Reshaping a minibinder against an Alteromonas Aha1-like protein

The starting design is an 80-residue minibinder that lays one of its strands alongside a strand of its target, the Activator of Hsp90 ATPase homologue 1/2-like C-terminal domain-containing protein from Alteromonas. Every complex described here is a model, and every outcome is a prediction drawn from such models rather than a measurement.

Target sequence: MYHFTLNVTFHAPLTPIYEAFHKPGMLMEWFAPGEAMVAQVMSDFEEGGRYRIVLQEPSGQQYSLTGQYTHIVPNEHLAFSWAWEDNEEESIMTAVEIRFEAEDADTTTVTLTQTGFMNEEERDQHQNGWMSCLEQLATLPLSDAFHDNASHSERQ

Starting binder sequence: MEVEARLDRRYGQFIVRLRLPGGEREFKVTFPFPPSPRTRFFEFAFLVPVDDDEEYRIYLTYDLREGRIVDVEARRRRRR

Predicted structure:
């Protein structure tokens, strides 16, 4: 079994960074590598709850990611399973664990580990995909509570 | 812009109606699995293309106990 760990520091407070990993509106903004985009997010954010994220390539081709939340500690820890549905190899399931730590009021370190890969190529592809997504997350304006209000400000 | 949604329990679908400048559009968002019995608030988001250059991003929170939307947001984004 193969794994990787990423350790990334963001210039943003802890709670906005934590929420970016589970709120559908936030995931729509950053959770797609390269030129792909997030087309849909559905999340039952409870331990034992399930999620689905649909990614779409510029060609229009879609890939569905699904999993189950296995551990939730607000502002500290998320863990969930990870499997691709557009592949009949349903036995290829990995696990993601993410820890969040405030370095100070405006700086947050995320430690992400993904385990359960059957080969190095799949492990490396996922690691590269995560790095691409996390670079996009770093560009979001997550530095204050006004950002959370801005997420709701366009509803009528 | 106005957004309405209702849950069609027969098919596990949200029927979402969106009033756009070009008229009303209706979307069906189907659950892959039923929510946990303990789940009260169900959150989801999806894209609505407007044309080649623009899209709406729709964010919804639905109260499964009360059977109604409790939060909705729509953002218009230029794709290029």
């Amino acid at each position: 079994m193969y794994h990787f760990t990423l350790n990334v520091t963001f210039h943003a407070p802890l709670t906005p960074i934590y929420e970016a990993f589970h709120k559908p509106g936030m995931l729509m903004e950053w959770f797609a590598p390269g030129e792909a985009m997030v087309a849909q997010v559905m999340s039952d954010f409870e331990e034992g709850g399930r999620y689905r994220i649909v990614l779409q390539e510029p060609s229009g081709q879609q890939y569905s990611l699904t999993g189950q939340y296995t551990h939730i500690v607000p502002n500290e820890h998320l863990a969930f399973s990870w499997a691709w549905e557009d592949n009949e190899e349903e036995s290829i399931m990995t696990a993601v664990e993410i820890r969040f730590e405030a370095e100070d009021a405006d700086t947050t370190t995320v430690t992400l580990t993904q385990t359960g890969f059957m080969n190095e190529e799949e492990r490396d592809q996922h690691q590269n995909g995560w790095m691409s997504c996390l670079e996009q997350l770093a560009t979001l304006p997550l530095s204050d509570a006004f950002h959370d209000n801005a997420s709701h400000s366009e509803r009528q | 812009m106005e957004v309405e949604a209702r849950l069609d329990r027969r098919y596990g679908q949200f029927i979402v109606r969106l009033r756009l400048p070009g008229g009303e559009r209706e979307f069906k968002v189907t659950f892959p699995f039923p929510p946990s019995p303990r789940t009260r608030f169900f959150e989801f988001a999806f894209l609505v293309p407007v044309d080649d250059d623009e899209e709406y991003r729709i964010y919804l929170t639905y109260d499964l106990r009360e059977g109604r939307i409790v939060d909705v947001e729509a953002r218009r984004r230029r794709r290029r």

On the binder's fourth strand, Glu43, Ala45 and Leu47 form backbone hydrogen bonds with target Ser43, Val41 and Ala39, respectively. The preceding binder loop lies against target Met42, Asp44, Arg50 and Arg52, while the fifth and sixth strands reach the target helix bearing Gly25, Met28 and Glu29. Each variant is compared with the parent sequence, meaning the best design so far, and all substitutions are in the binder.

Q: Binder Glu73, on the sixth strand, rests against target Ser151. What does reversing its charge with E73K do?

A: Predicted binding is essentially unchanged, and the parent sequence stays. Lys73 only grazes target His147. That opposite charges fare alike suggests this contact near the target's C terminus contributes little.

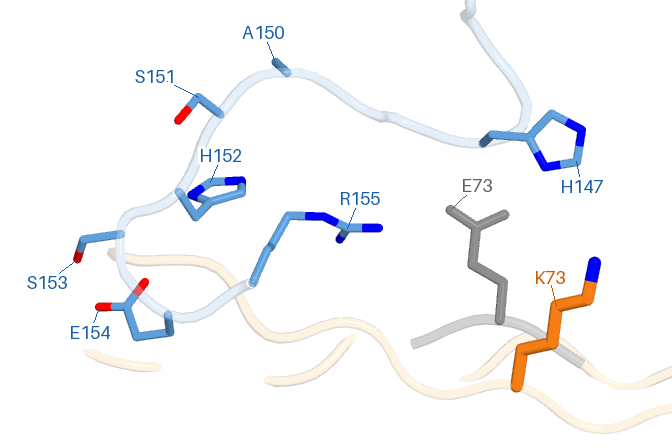
E73K near target His147 and Ser151, with the old side chain in gray, the new one in orange and target residues in blue. Throughout, dashed lines are the polar contacts of just the one model drawn; the text counts only contacts that most of the models share.

Q: Binder Val29, on the third strand, brushes target Gln40 and Met42. How does the larger side chain of V29F fare?

A: It is about level by the score and is not kept. Phe29 finds no lasting contact with the target, so the extra bulk apparently adds nothing to the interface.

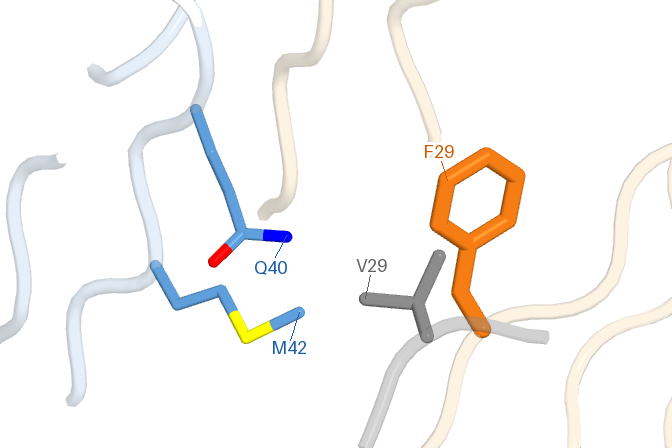
V29F beside target Gln40 and Met42.

Q: Binder Arg75, on the sixth strand, hydrogen bonds to target Ser151. What follows from R75V?

A: Predicted affinity holds roughly steady, and the parent sequence is retained. Val75 just reaches target Ser153, and binder Val29 now leans on target Met42. The lost hydrogen bond seems dispensable, although the new packing could be offsetting it.

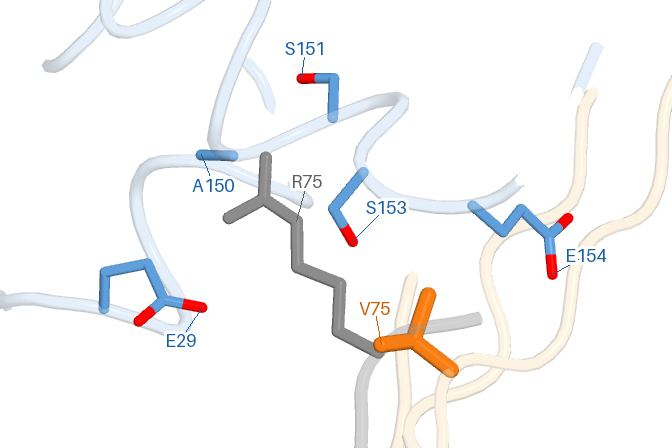
R75V with target Glu29, Ser151 and Ser153.

Q: Met1, at the binder's N terminus, has no consistent contact with the target. What is the effect of M1N?

A: Predicted binding is greatly reduced, and Met1 stays. The variant cannot be placed on the target with confidence. The contacts do not explain this result.

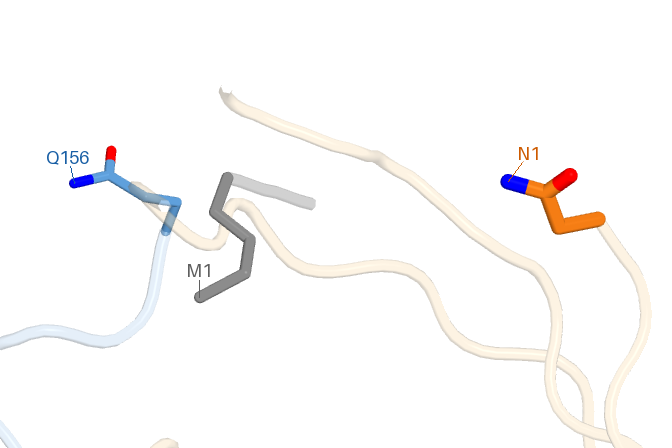
M1N laid onto the earlier design's pose, with target Gln156.

Q: Binder Phe44, on the fourth strand, lies against target Met42. What happens when F44Y adds a hydroxyl to its ring?

A: Predicted binding is about the same, so Phe44 remains. Tyr44 hydrogen bonds to target Gln40 and contacts Val41 and Met42. Meanwhile, binder Arg57 loses its hydrogen bond to the target Met28 backbone, and binder Arg77 its salt bridge with target Glu29. The gains and losses may cancel.

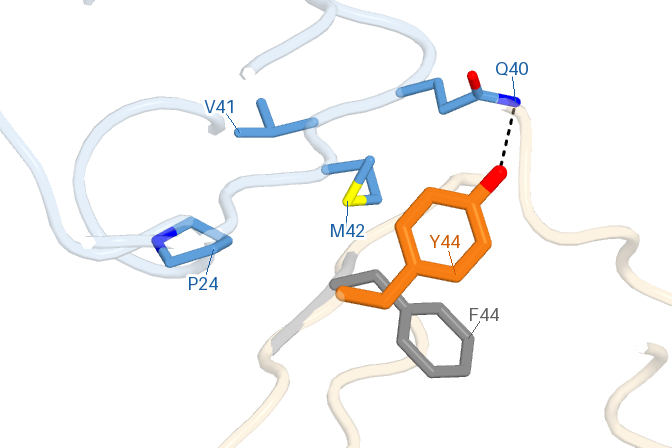
F44Y alongside target Gln40, Val41 and Met42.

Q: Binder Glu43, on the fourth strand, forms a salt bridge with target Lys23, touches Pro24 and pairs with the Ser43 backbone. How does E43N compare?

A: It is predicted to destabilize the complex severely and is dropped. No reliable binding pose emerges. Asparagine is shorter and uncharged, so loss of the salt bridge is a plausible cause.

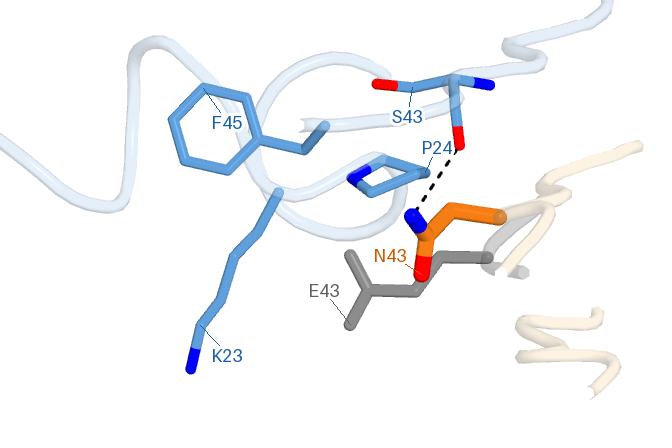
E43N with target Lys23, Pro24 and Ser43.

Q: Thr39, in the binder loop before the fourth strand, both hydrogen bonds to and presses against target Asp44. What does T39S do?

A: Predicted binding is improved, and this variant becomes the parent sequence. Ser39 keeps the hydrogen bond without the packing, the binder shifts, and its Pro32 eases off target Met42. Removing the methyl group while keeping the hydroxyl may let the loop settle more comfortably around the aspartate.

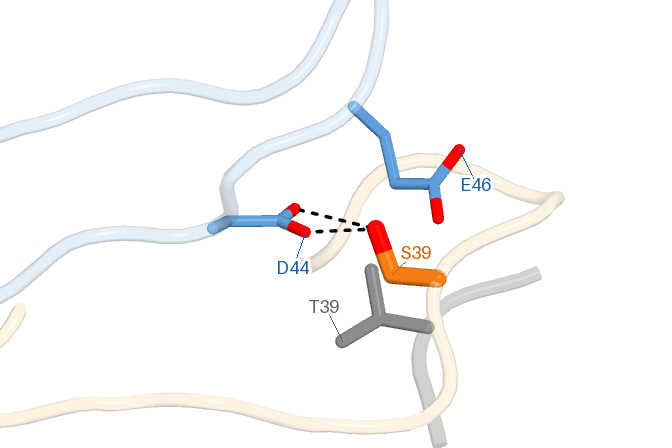
T39S near target Asp44 and Glu46.

Q: Binder Ala45, on the fourth strand, sits against target Pro24 and Met28 and pairs with the Val41 backbone. What comes of A45M?

A: Predicted affinity decreases sharply, and Ala45 is retained. The model finds no trustworthy placement for the variant. Methionine probably does not fit against the target helix and so pushes the paired strands apart.

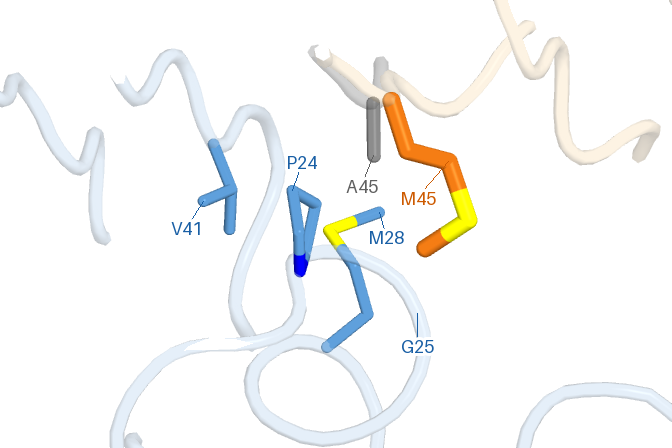
A45M with target Pro24, Met28 and Val41.

Q: Phe33, in the binder loop, contacts target Arg50 and Thr66. How does F33L fare?

A: It is far inferior by the score and is discarded. Leu33 holds no regular contact with the target, and the pose moves. Binder Pro32 trades target Arg52 for Met42, which binder Phe31 leaves. A flat aromatic ring can lie along an arginine side chain, and leucine likely lacks the reach and shape to replace it.

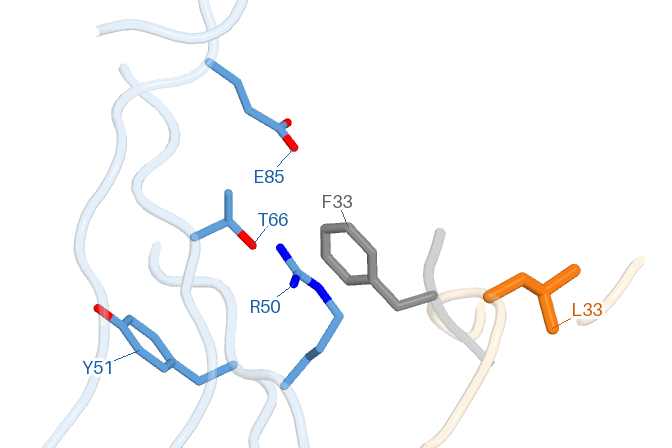
F33L near target Arg50, Tyr51 and Thr66.

Q: Binder Val16, on the second strand, makes no sustained target contact. Does V16I matter?

A: The substitution is predicted to diminish binding and is not carried forward. Ile16 is also away from the interface, so the contacts offer no explanation, though the extra carbon might disturb the binder's own packing.

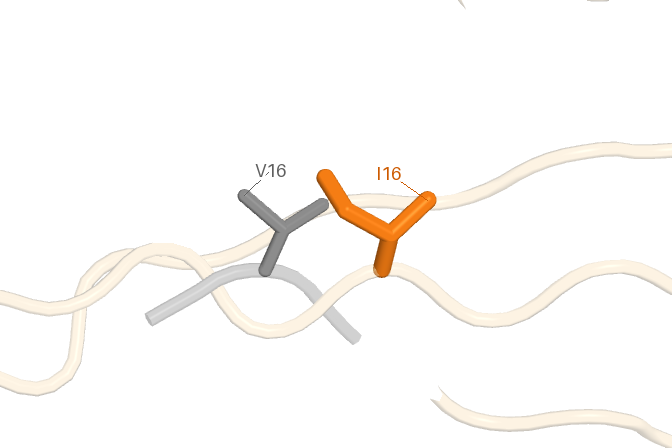
V16I, with no target residue close enough to be drawn.

Q: Binder Phe42, on the fourth strand, rests on target Asp44 in the parent sequence. What is the effect of F42I?

A: Predicted affinity increases greatly, and the parent sequence becomes T39S+F42I. Ile42 still rests on Asp44, and binder Ser36 gains a hydrogen bond to the backbone of target Glu47. Isoleucine suits a strand, and its smaller size may give the neighboring loop room to close on the target.

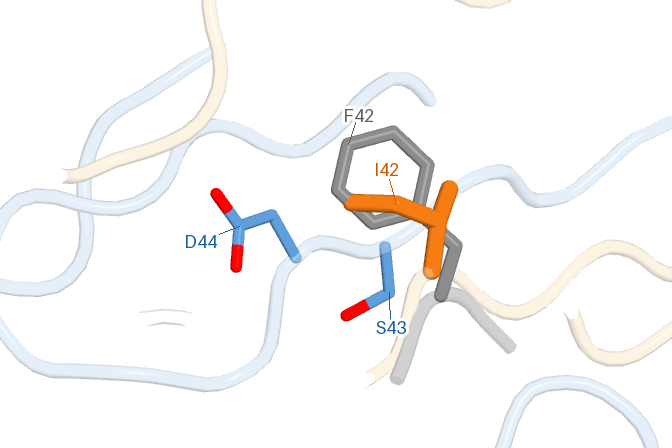
F42I beside target Ser43 and Asp44.

Q: Pro32, in the binder loop, now makes only glancing contact with target Met42 and Arg52. What does P32A do?

A: Predicted binding is reduced, so proline stays. Ala32 skims Met42 in a shifted pose. Binder Ile42 gains contact with Met42, but binder Phe31 and Ser36 lose interactions with target Asp44, and binder Phe33 leaves Arg52. Proline's rigidity probably helps hold these neighbors in place.

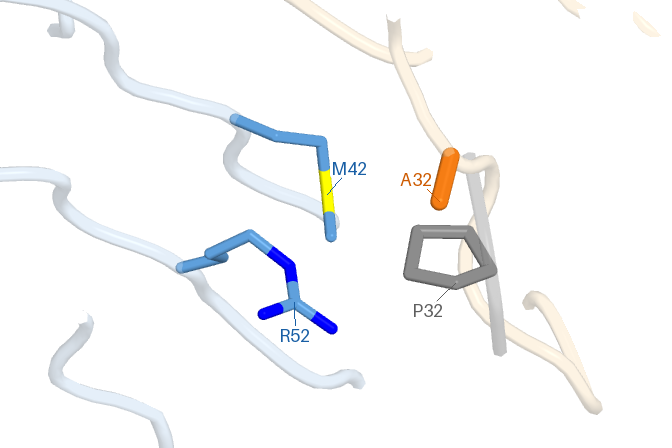
P32A with target Met42 and Arg52.

Q: Binder Arg57, on the fifth strand, forms a salt bridge with target Glu29. How does R57V compare?

A: It is predicted to stabilize the complex, making T39S+F42I+R57V the parent sequence. Val57 nestles against target Met28, and binder Arg77 gains a hydrogen bond to that residue's backbone. Exposed salt bridges are often worth little, so nonpolar contact from a strand-favoring residue, together with the new bond, may be the better trade.

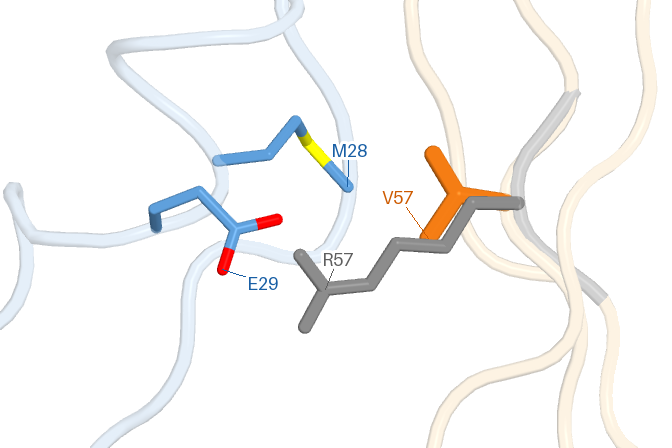
R57V next to target Met28 and Glu29.

Q: Ser36, in the binder loop, hydrogen bonds through its backbone to target Asp44, bonds to the Glu47 backbone and touches Gly48. What follows from S36A?

A: The variant is inferior by the score and is set aside. Ala36 scarcely reaches Asp44. Binder Arg38 picks up target Asp44 and Gly48, and binder Pro34 meets Met42, but binder Phe31 leaves Asp44 and Phe33 leaves target Arg50 and Arg52. The serine hydroxyl appears to secure the loop's arrangement.

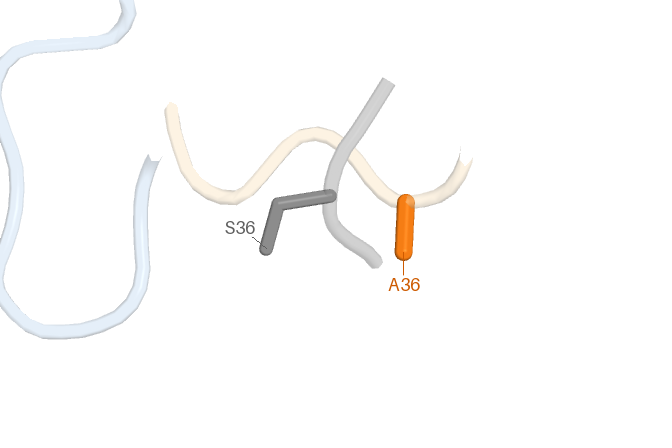
S36A with the old binder laid onto the new pose and no target residue near enough to draw.

Q: Binder Ile69, on the sixth strand, has no persistent target contact. What happens with I69V?

A: Predicted affinity decreases, and Ile69 is kept. Val69 also stays off the target, yet contacts change elsewhere. Binder Ile42, Tyr59 and Arg75 gain interactions with target Met42, Pro24 and Gly25, respectively, while binder Phe31, Phe33 and Ser36 lose theirs with target Asp44, Arg52 and Glu47. Altered packing within the binder may be passed on to the loop.

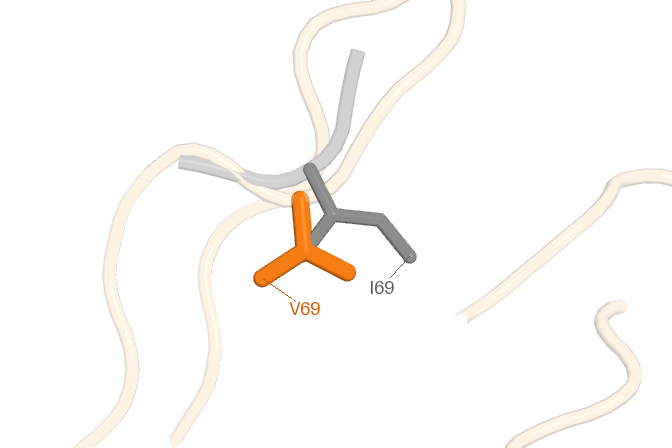
I69V, with no target residue within drawing range.

Q: Binder Val29 still lightly touches target Gln40 and Met42. What does the similarly sized but polar V29T do?

A: Predicted binding is about unchanged, and the parent sequence stands. Thr29 hydrogen bonds to Gln40, perhaps only repaying the cost of displacing water. With V29F also neutral, this position looks tolerant.

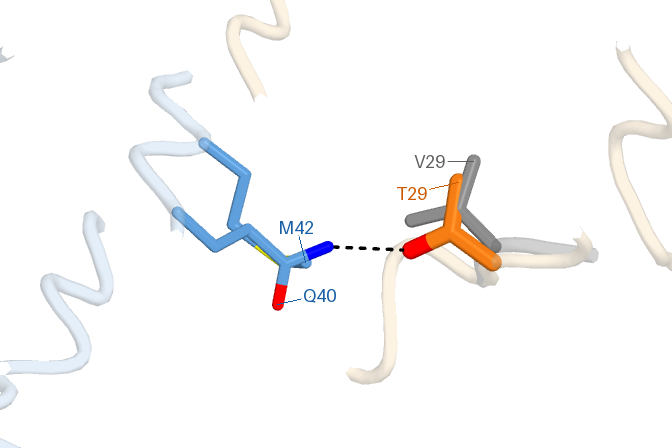
V29T beside target Gln40 and Met42.

Q: Binder Gly67, on the sixth strand, has no regular partner on the target. How does G67E fare?

A: It is predicted to destabilize the complex and is not adopted. Glu67 finds no partner either. Binder Arg75 gains a salt bridge with target Glu29, but binder Phe33, Ser36 and Arg38 lose contacts with target Arg52, Glu47 and Glu46, respectively. Glycine may permit a backbone shape that indirectly supports the loop.

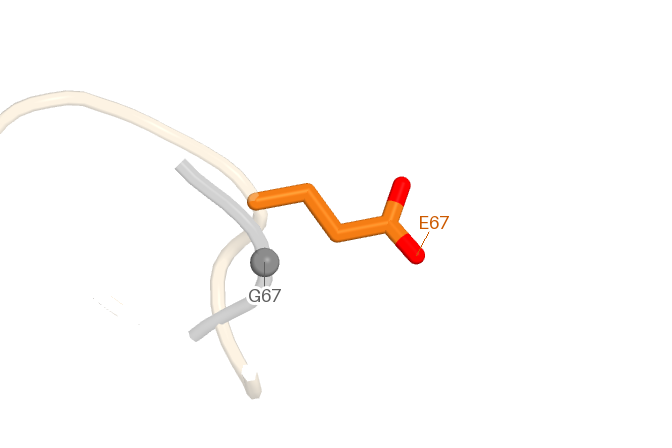
G67E, with no target residue close enough to show.

Q: Binder Ser36 retains its loop contacts with target Asp44, Glu47 and Gly48. What is the effect of the long, nonpolar side chain in S36M?

A: Predicted binding is reduced, and serine remains. The pose shifts, leaving Met36 in faint contact with Asp44. Binder Pro34, Pro35 and Arg38 gain contacts with target Met42, Arg50 and Asp44, respectively, but binder Phe31 and Phe33 suffer the same losses as in S36A. Similar results from a small and a large replacement point to the missing hydroxyl more than to size.

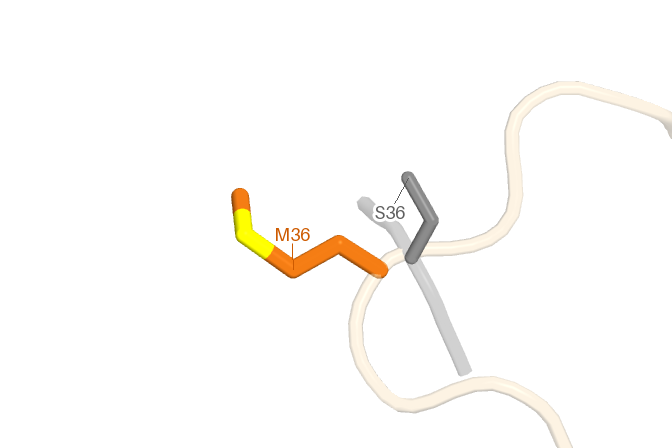
S36M with the old binder laid onto the new pose and no target residue close enough to be drawn.

The best design overall is T39S+F42I+R57V. It is far superior to the starting design by the score, and its interface is predicted with confidence.

Final binder sequence: MEVEARLDRRYGQFIVRLRLPGGEREFKVTFPFPPSPRSRFIEFAFLVPVDDDEEYVIYLTYDLREGRIVDVEARRRRRR

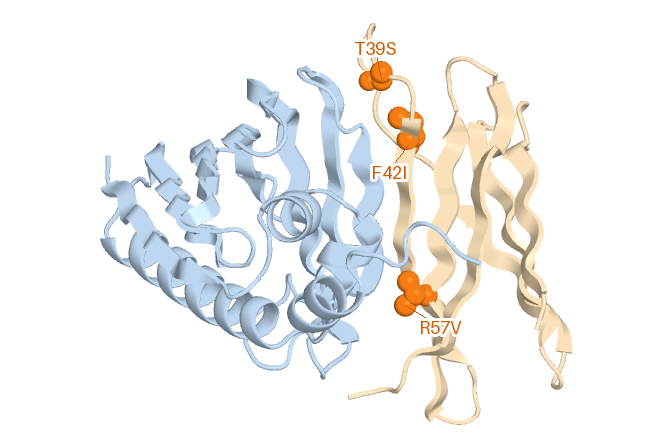
The final complex, with the target in pale blue, the binder in pale orange and the side chains of T39S+F42I+R57V as orange spheres.

The predictions favor a binder strand that pairs with the backbone of target Ala39, Val41 and Ser43. Along that binder strand, they prefer isoleucine to phenylalanine at 42, glutamate to asparagine at 43, and a small alanine at 45, facing target Pro24 and Met28. The salt bridge from binder Glu43 to target Lys23 is not seen in the final model, so charge may be only part of its value. Either phenylalanine or tyrosine serves at 44. Binder Phe46 covers target Gln40, and binder Leu47 meets target Met28, Met37 and Ala39, although no variant tests these two positions.

On one side of the strand pair, the predictions favor a firmly shaped binder loop, with proline at 32, an aromatic ring at 33 against target Arg50, Arg52 and Thr66, and serines at 36 and 39 that hydrogen bond around target Asp44 and Glu47. On the other side, they favor a compact nonpolar residue at binder position 57, against target Met28, over an arginine reaching for Glu29.

The changes to avoid, by these predictions, are bulk at binder position 45, asparagine at 43, and loss of the proline at 32, the ring at 33 or the hydroxyl at 36. Binder Met1, Val16, Gly67 and Ile69 are also preferred to the replacements tried, despite lying outside the interface. The substitutions at 29, 44, 73 and 75 make little difference, even where they add a hydrogen bond to target Gln40.